Recognition of Buchnera nicotinate-nucleotide adenylyltransferase by a minibinder

The target is nicotinate-nucleotide adenylyltransferase from Buchnera aphidicola, an enzyme of NAD biosynthesis. The site takes in its N-terminus, an exposed β-strand and the surrounding helices and loops. All structures and binding outcomes described here come from computation, and none has been measured.

Target sequence: MPYTIDTLKELRKNIGYKRPLGFIIGLDNLVTLNQWHKWKELLIYCHLIVLPRTLHKKHIKNNILKAWVKNKTTRNYLLLHSNSNGYIFFSNTPYVNISSTKIRLLLKNNFSCPNLLPISVIHYIKKYNLYI

Starting binder, 91 residues: MSEEEEREFEALLREARRLAEELRELDRRLGRRMRVMKVPGSREAAEGGRRRRKVVAFYFDPSDEELEEARRLLRRIERFERRLFRFLARR

Here is the predicted structure of the unmutated complex.
Amino acid sequence: MPYTIDTLKELRKNIGYKRPLGFIIGLDNLVTLNQWHKWKELLIYCHLIVLPRTLHKKHIKNNILKAWVKNKTTRNYLLLHSNSNGYIFFSNTPYVNISSTKIRLLLKNNFSCPNLLPISVIHYIKKYNLYI
Amino acid sequence: MSEEEEREFEALLREARRLAEELRELDRRLGRRMRVMKVPGSREAAEGGRRRRKVVAFYFDPSDEELEEARRLLRRIERFERRLFRFLARR
């Protein structure tokens, strides 16, 4: 069974280095990512798309990993389309509930709350019965 | 709210609707270029005592024009966010 980095290198050989590549992992894997073989190099090859596996909150405890994740995380999914690699994106990030209807509508149309890409990926996977 | 503030809020709302529509249209076009791949489970993914699960990767095969369009839309969204922040800060 290969290491994840070896799988990503093989994928890049097949698709090239220009195309945006997303790699889906669960939150439980993210919190221990610093134990993975060459984990700091993963984002050289892909974006990481993080899905919650449960309703339980899990927290990164390793301070080096925590800082690295904070530095690489984006809430703007257009960066996943416009860049080949390098970002972490959390799917189904909790929304801030806004009390004013006018302000909520304005912020709802602000694309800094970008759960659409991971949802559409999940929908596509389910629609074609592709492994989740 | 003053009449001037009300006009600015309405302009912000119109721009937000325009950006939302353009984003939905771009996402639809990019979705047609999405490829989903099954990938073998890895040693790290198998840790933790769970049954081996297949892992999913995906990529987009955008044209150079679609990439440029996405970058342009991103810049417009960033400008809109700055306008919104300034408007809210005055309140």

Each step mutates the reference, meaning the best design so far, and is judged against it.

The first step is Phe58Lys/Phe60Glu. Both phenylalanines lie in the binder's second strand, which pairs with the target's strand. Phe58 rests on target Gly22, Ile24 and Ile49, and Phe60 on Pro20 and His81. The prediction is that binding goes down. No reliable pose emerges, plausibly because two charges land on a largely nonpolar surface.

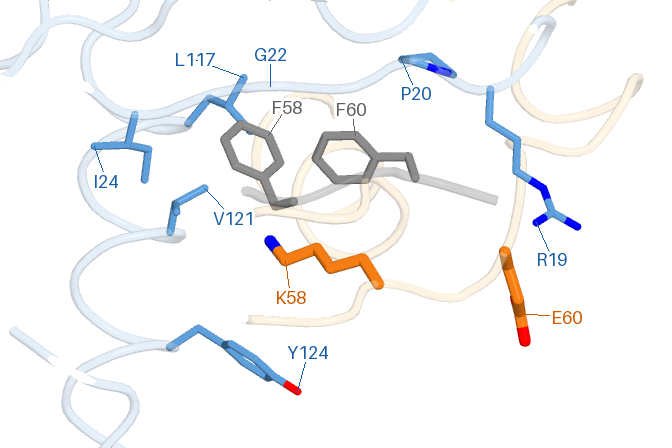
Phe58Lys/Phe60Glu overlaid on the reference pose near target Pro20, Gly22 and Ile24, with old side chains gray, new ones orange and target residues blue. The close-ups each come from a single predicted structure, whose polar contacts are dashed; a bond that most other predictions lack is treated as absent in the text.

Ile77Val shortens a residue in the binder's third helix that grazes target Leu78. Per the model, recognition probably stays about the same, and the reference stands. The pose shifts and valine makes no steady contact, so the original touch seems to matter little.

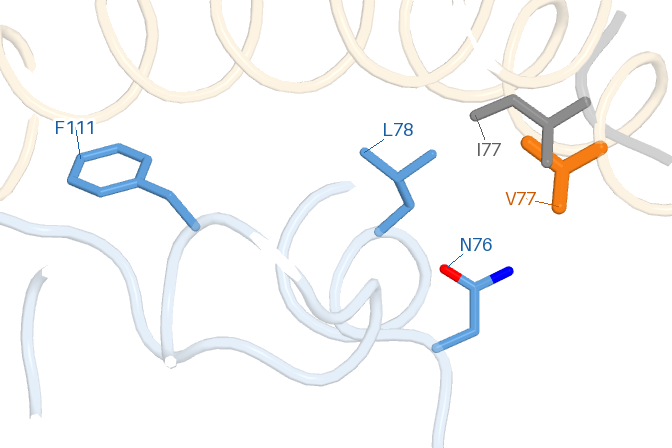
Ile77Val with target Asn76, Leu78 and Phe111.

Arg43Tyr/Phe58Tyr adds a hydroxyl to the ring over target Ile24 and replaces an arginine in the binder's second helix. That arginine hydrogen-bonds to target Met1, Pro2 and Tyr3. The computed consequence for complex formation is a loss, with no dependable pose. Disrupted N-terminal contacts or a buried hydroxyl could each be responsible.

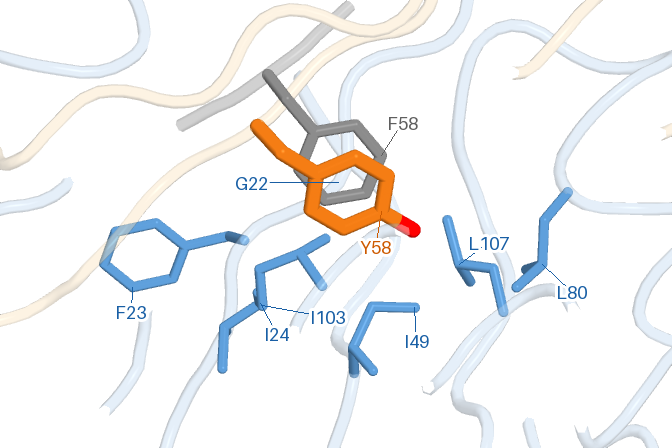
Phe58Tyr with target Gly22, Ile24 and Ile49.

Ala20Glu/Ala57Leu enlarges two alanines. Ala20, in the binder's first helix, has no steady target contact, while strand residue Ala57 brushes target Leu11, Leu21, Gly22 and Phe23. The substitutions reduce predicted affinity, and placement becomes uncertain. Leucine may crowd the paired strands, though the glutamate could also contribute.

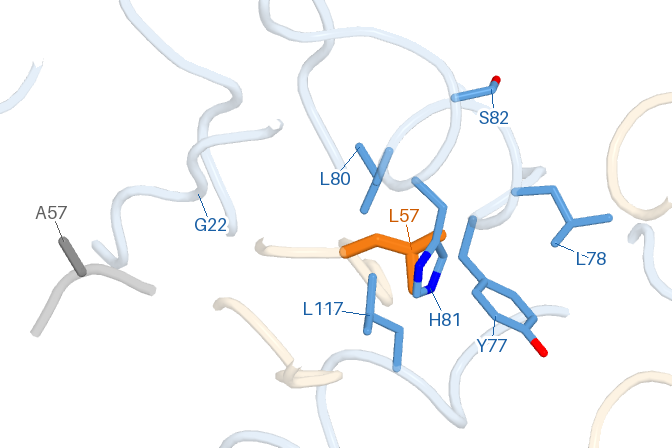
Ala57Leu overlaid on the reference pose, with target Gly22, Leu78 and Leu80.

Leu30Glu changes a first-helix residue that leans on target His81. The expected effect on affinity is detrimental, and the model finds no convincing complex. A carboxylate is probably a poor substitute for hydrocarbon against the histidine ring.

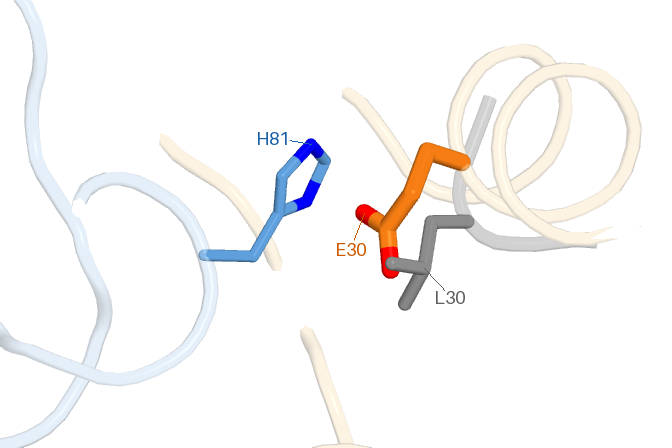
Leu30Glu overlaid on the reference pose beside target His81.

Leu67Lys alters a third-helix residue lying against target Ser82. The call here is that predicted binding goes up, and this variant becomes the reference. In a shifted pose, the lysine lightly touches target Lys18, His81 and Ser82. A flexible, polar side chain may suit this polar edge, but such faint contacts do not explain the gain.

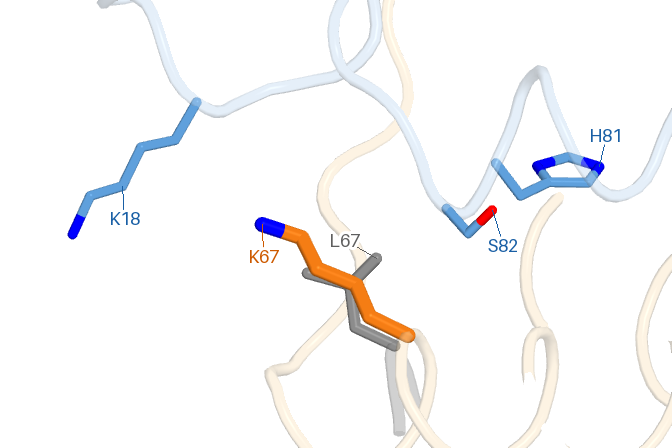
Leu67Lys with target Lys18, His81 and Ser82.

Phe60Met replaces the ring that meets target His81, at a position whose backbone bonds to Pro20. According to the model, this probably impairs recognition. Methionine keeps the backbone bond and touches Pro20, Leu80 and His81, but the pose moves and binder Val39 loses target Leu11. The rigid ring may seat the binder better than a flexible chain, even one with more neighbours.

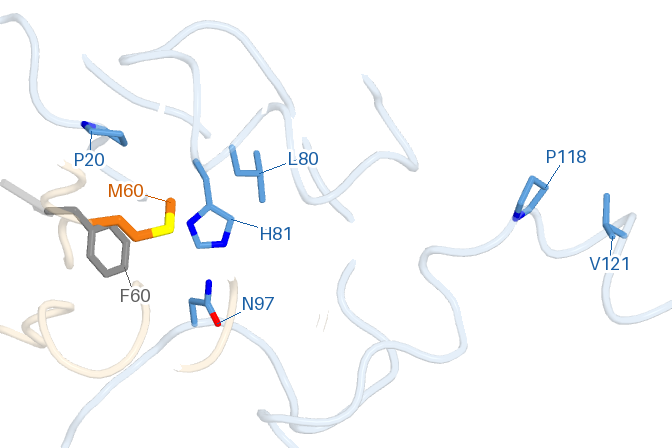
Phe60Met with target Pro20, Leu80 and His81.

Glu44Met removes an acid from the binder's second helix. Glu44 lies against target Tyr3 and Trp36, and hydrogen-bonds to Thr4 and the His37 backbone. The predicted result for complex formation is a loss, without a trustworthy pose. Methionine offers similar length but cannot match a carboxylate as a hydrogen-bond acceptor, which is the likely cause.

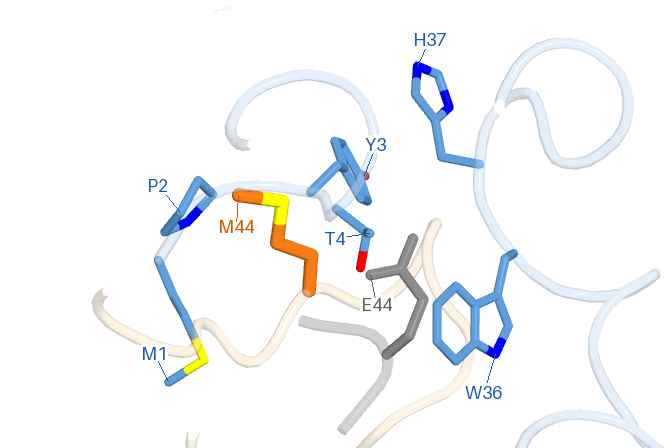
Glu44Met overlaid on the reference pose, with target Tyr3, Thr4, Trp36 and His37.

Leu26Glu changes a first-helix residue in only glancing contact with target Leu78. The substitution lowers modelled affinity and leaves the pose unresolved. So small a contact hardly accounts for this, although the charge might disturb the binder's own packing.

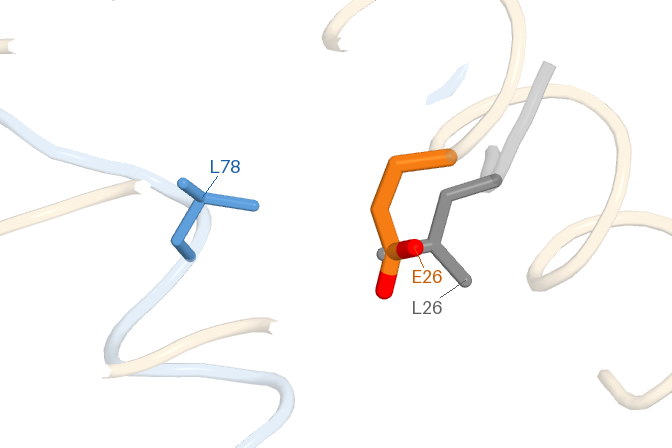
Leu26Glu with target Leu78.

Phe9Trp/Phe58His/Phe60Trp exchanges three rings. Phe9, in the first helix, has no steady target contact. Phe58 now covers target Val121 as well as Gly22, Ile24 and Ile49, and Phe60 meets His81. The expected effect on affinity is strongly detrimental, with no credible pose. Histidine may be too polar or tryptophan too bulky, and their effects cannot be separated.

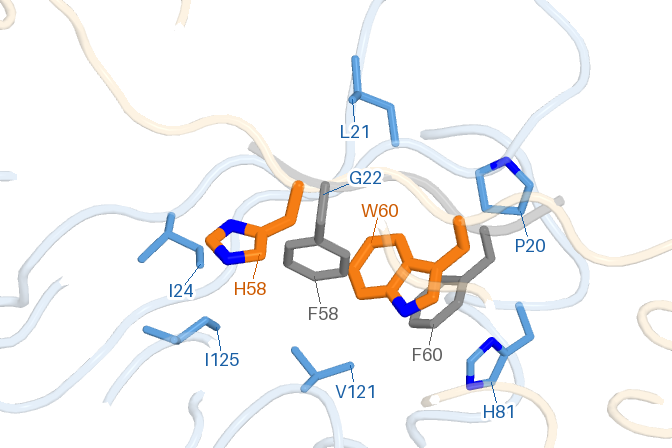
Phe58His/Phe60Trp overlaid on the reference pose, with target Pro20, Ile24, His81 and Val121.

Arg53Met/Phe58Leu/Glu81Phe changes a binder loop arginine close to the target's own Arg53, the ring over target Ile24, and a third-helix glutamate touching target Phe111. Binding is predicted to fall, and no firm pose is found. Any relief of charge repulsion is apparently outweighed, perhaps because leucine covers less of the nonpolar patch.

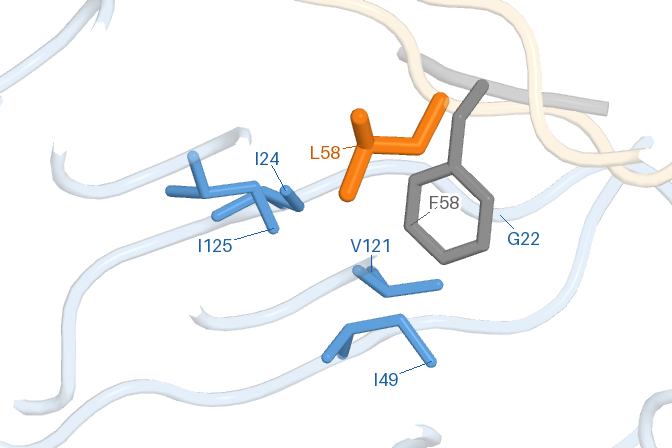
Phe58Leu overlaid on the reference pose, with target Gly22, Ile24 and Ile49.

Arg43Thr/Tyr59Leu shortens the arginine that holds the target's N-terminus and the strand tyrosine that lies across target Ile15, Arg19 and Leu21. Per the model, recognition probably suffers, and the binder has no settled position. Either shorter side chain could fall short of its former partners.

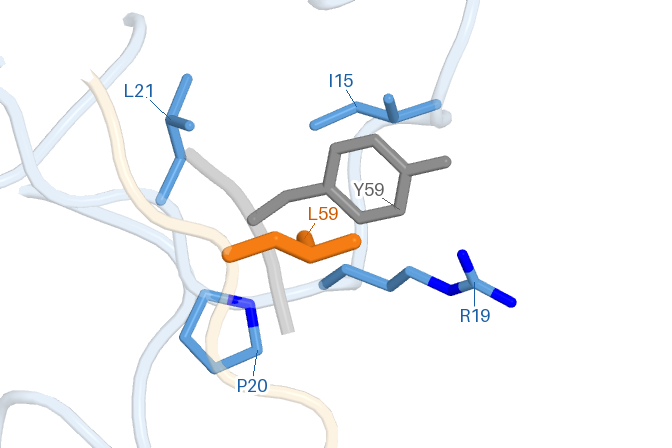
Tyr59Leu with target Ile15, Arg19 and Leu21.

Ala20Met/Leu30Ala redistributes bulk along the first helix. In the current reference, Ala20 touches target Ile98 and Leu30 touches His81. The computed outcome for complex formation is a loss, with the pose in doubt. Removing the leucine may again matter, as with Leu30Glu, but crowding by methionine is also possible.

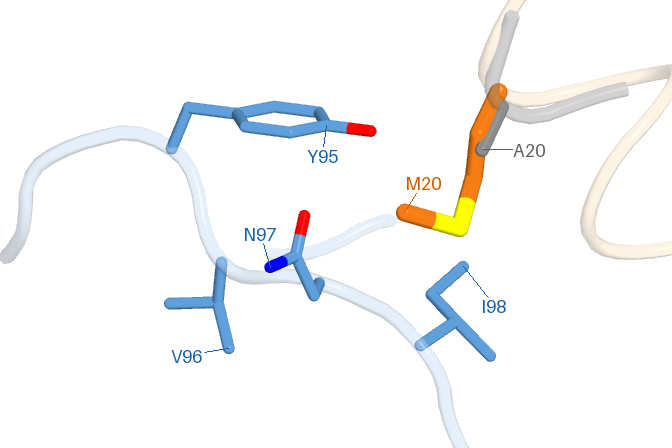
Ala20Met overlaid on the reference pose, with target Val96, Asn97 and Ile98.

Phe9Leu/Lys54Trp/Pro62Ile changes two residues without steady target contacts, in the first helix and second strand, and a loop proline resting on target Pro20. The substitutions greatly enhance predicted affinity, and all three enter the reference. Ile62 keeps the Pro20 contact, while Leu9 and Trp54 still have no steady partner.

As the pose shifts, binder Asp64 gains a salt bridge to target Lys18, Lys67 reaches Pro20, and Ala70 meets Ser82. Some contacts with target Pro2, Thr4 and Arg19 lapse. Replacing the proline may let the third helix settle differently, but no single mutation can be credited.

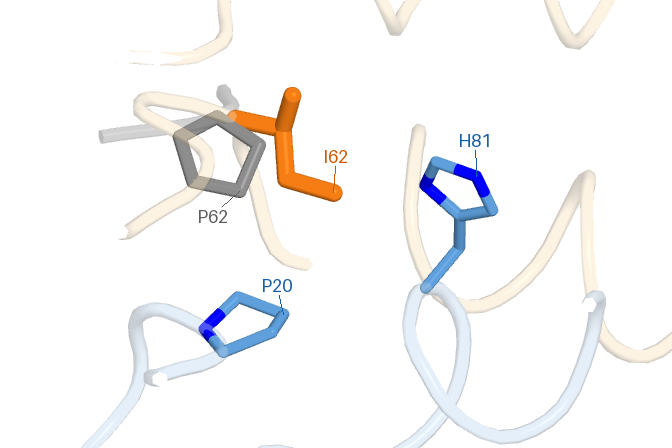
Pro62Ile with target Pro20 and His81.

Leu9Ile/Glu44Lys swaps a leucine with no steady contact for its isomer and reverses the charge at binder position 44. The glutamate here touches target Tyr3 and hydrogen-bonds with Trp36 and His37. The expected effect on affinity is unfavorable. In the altered pose, Ile9 reaches target Tyr128, but Lys44 holds nothing steadily, and binder Ser42 trades its bond to Thr4 for one to Pro2. Loss of the carboxylate is the likelier cause, as with Glu44Met.

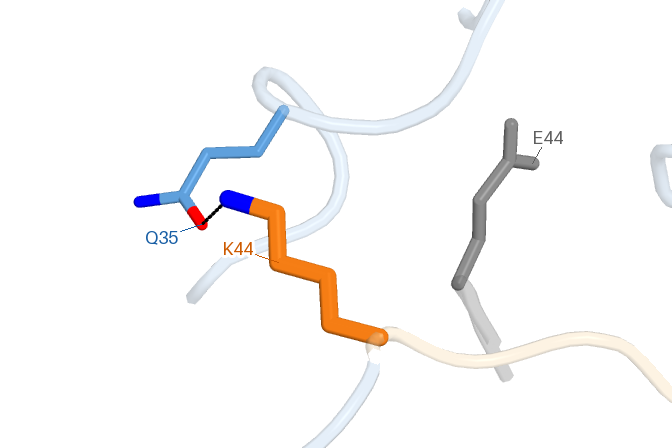
Glu44Lys near target Gln35, with the earlier binder overlaid on the new pose.

Met37Trp/Glu44Met/Phe58Met changes the first-strand methionine on target Leu11, the acid beside Tyr3 and Trp36, and the ring over Ile24 and Ile49. The prediction is that binding drops sharply, with no reliable pose. Glu44Met was already unfavorable alone, and the other two mutations may add poorly fitting shapes.

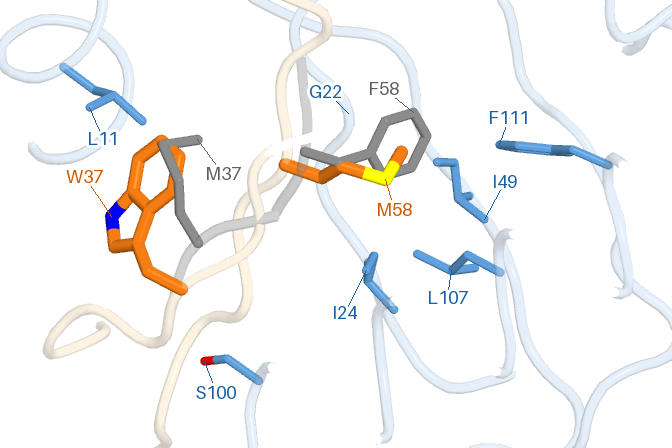
Met37Trp/Phe58Met with target Leu11, Ile24 and Ile49.

Leu23Ala/Glu44Asp shortens a first-helix leucine touching target Leu78 and Ile98, along with the acid beside Tyr3 and Trp36. According to the model, this probably enhances recognition, and both mutations are retained. Asp44 keeps those aromatic neighbours and hydrogen-bonds to Thr4 and the His37 backbone. Ala23 still touches Leu78 and forms a backbone hydrogen bond to target Tyr77.

With the shift in pose, binder Asp27 bonds to target His81 and Arg43 regains its backbone bond to Pro2, while Lys67 leaves Pro20. The smaller side chains may allow a closer fit, though neither is tested alone.

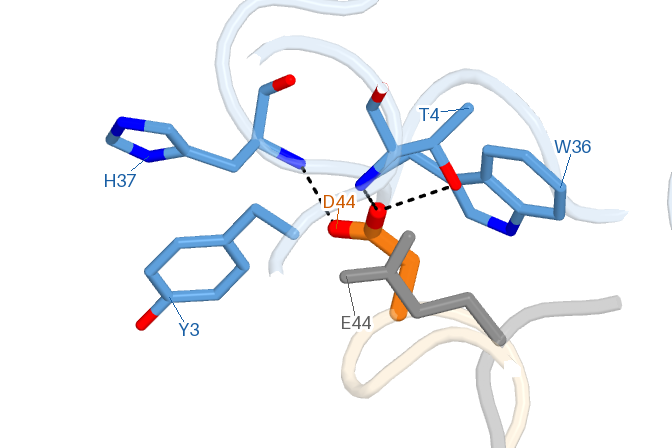
Glu44Asp with target Tyr3, Thr4, Trp36 and His37.

This last variant is the best overall, carrying Phe9Leu/Leu23Ala/Glu44Asp/Lys54Trp/Pro62Ile/Leu67Lys. Its interface is modelled with confidence, and its predicted binding is far better than that of the starting design.

Final binder: MSEEEERELEALLREARRLAEEARELDRRLGRRMRVMKVPGSRDAAEGGRRRRWVVAFYFDISDEEKEEARRLLRRIERFERRLFRFLARR

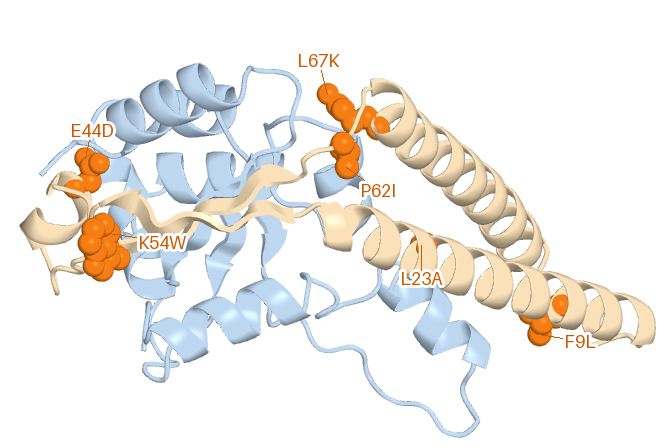
The final complex, with the target pale blue, the binder pale orange and side chains that differ from the start as orange spheres.

The predictions favor a binder that pairs with the target's strand, through backbone bonds from binder Val56, Phe58 and Phe60 to target Ile24, Gly22 and Pro20. Nonpolar side chains cover this region: Phe58 over Ile24 and Ile49, Tyr59 over Ile15 and Leu21, and Phe60 and Leu30 against His81. Every variant replacing one of these four fares worse, although only positions 30 and 60 are tested alone.

At the target's N-terminus, the predictions favor an acid at binder position 44, bonding to target Thr4 and His37, and more tentatively an arginine at 43. Along the third helix they favor lysine over leucine at 67, near target Ser82, with binder Asp64 opposite target Lys18. Alanine at 23 and isoleucine at 62 are supported only in combination. The changes to avoid, on this computed evidence, are acids at binder positions 26 and 30, replacement of the strand's aromatic rings, and loss of the carboxylate at 44.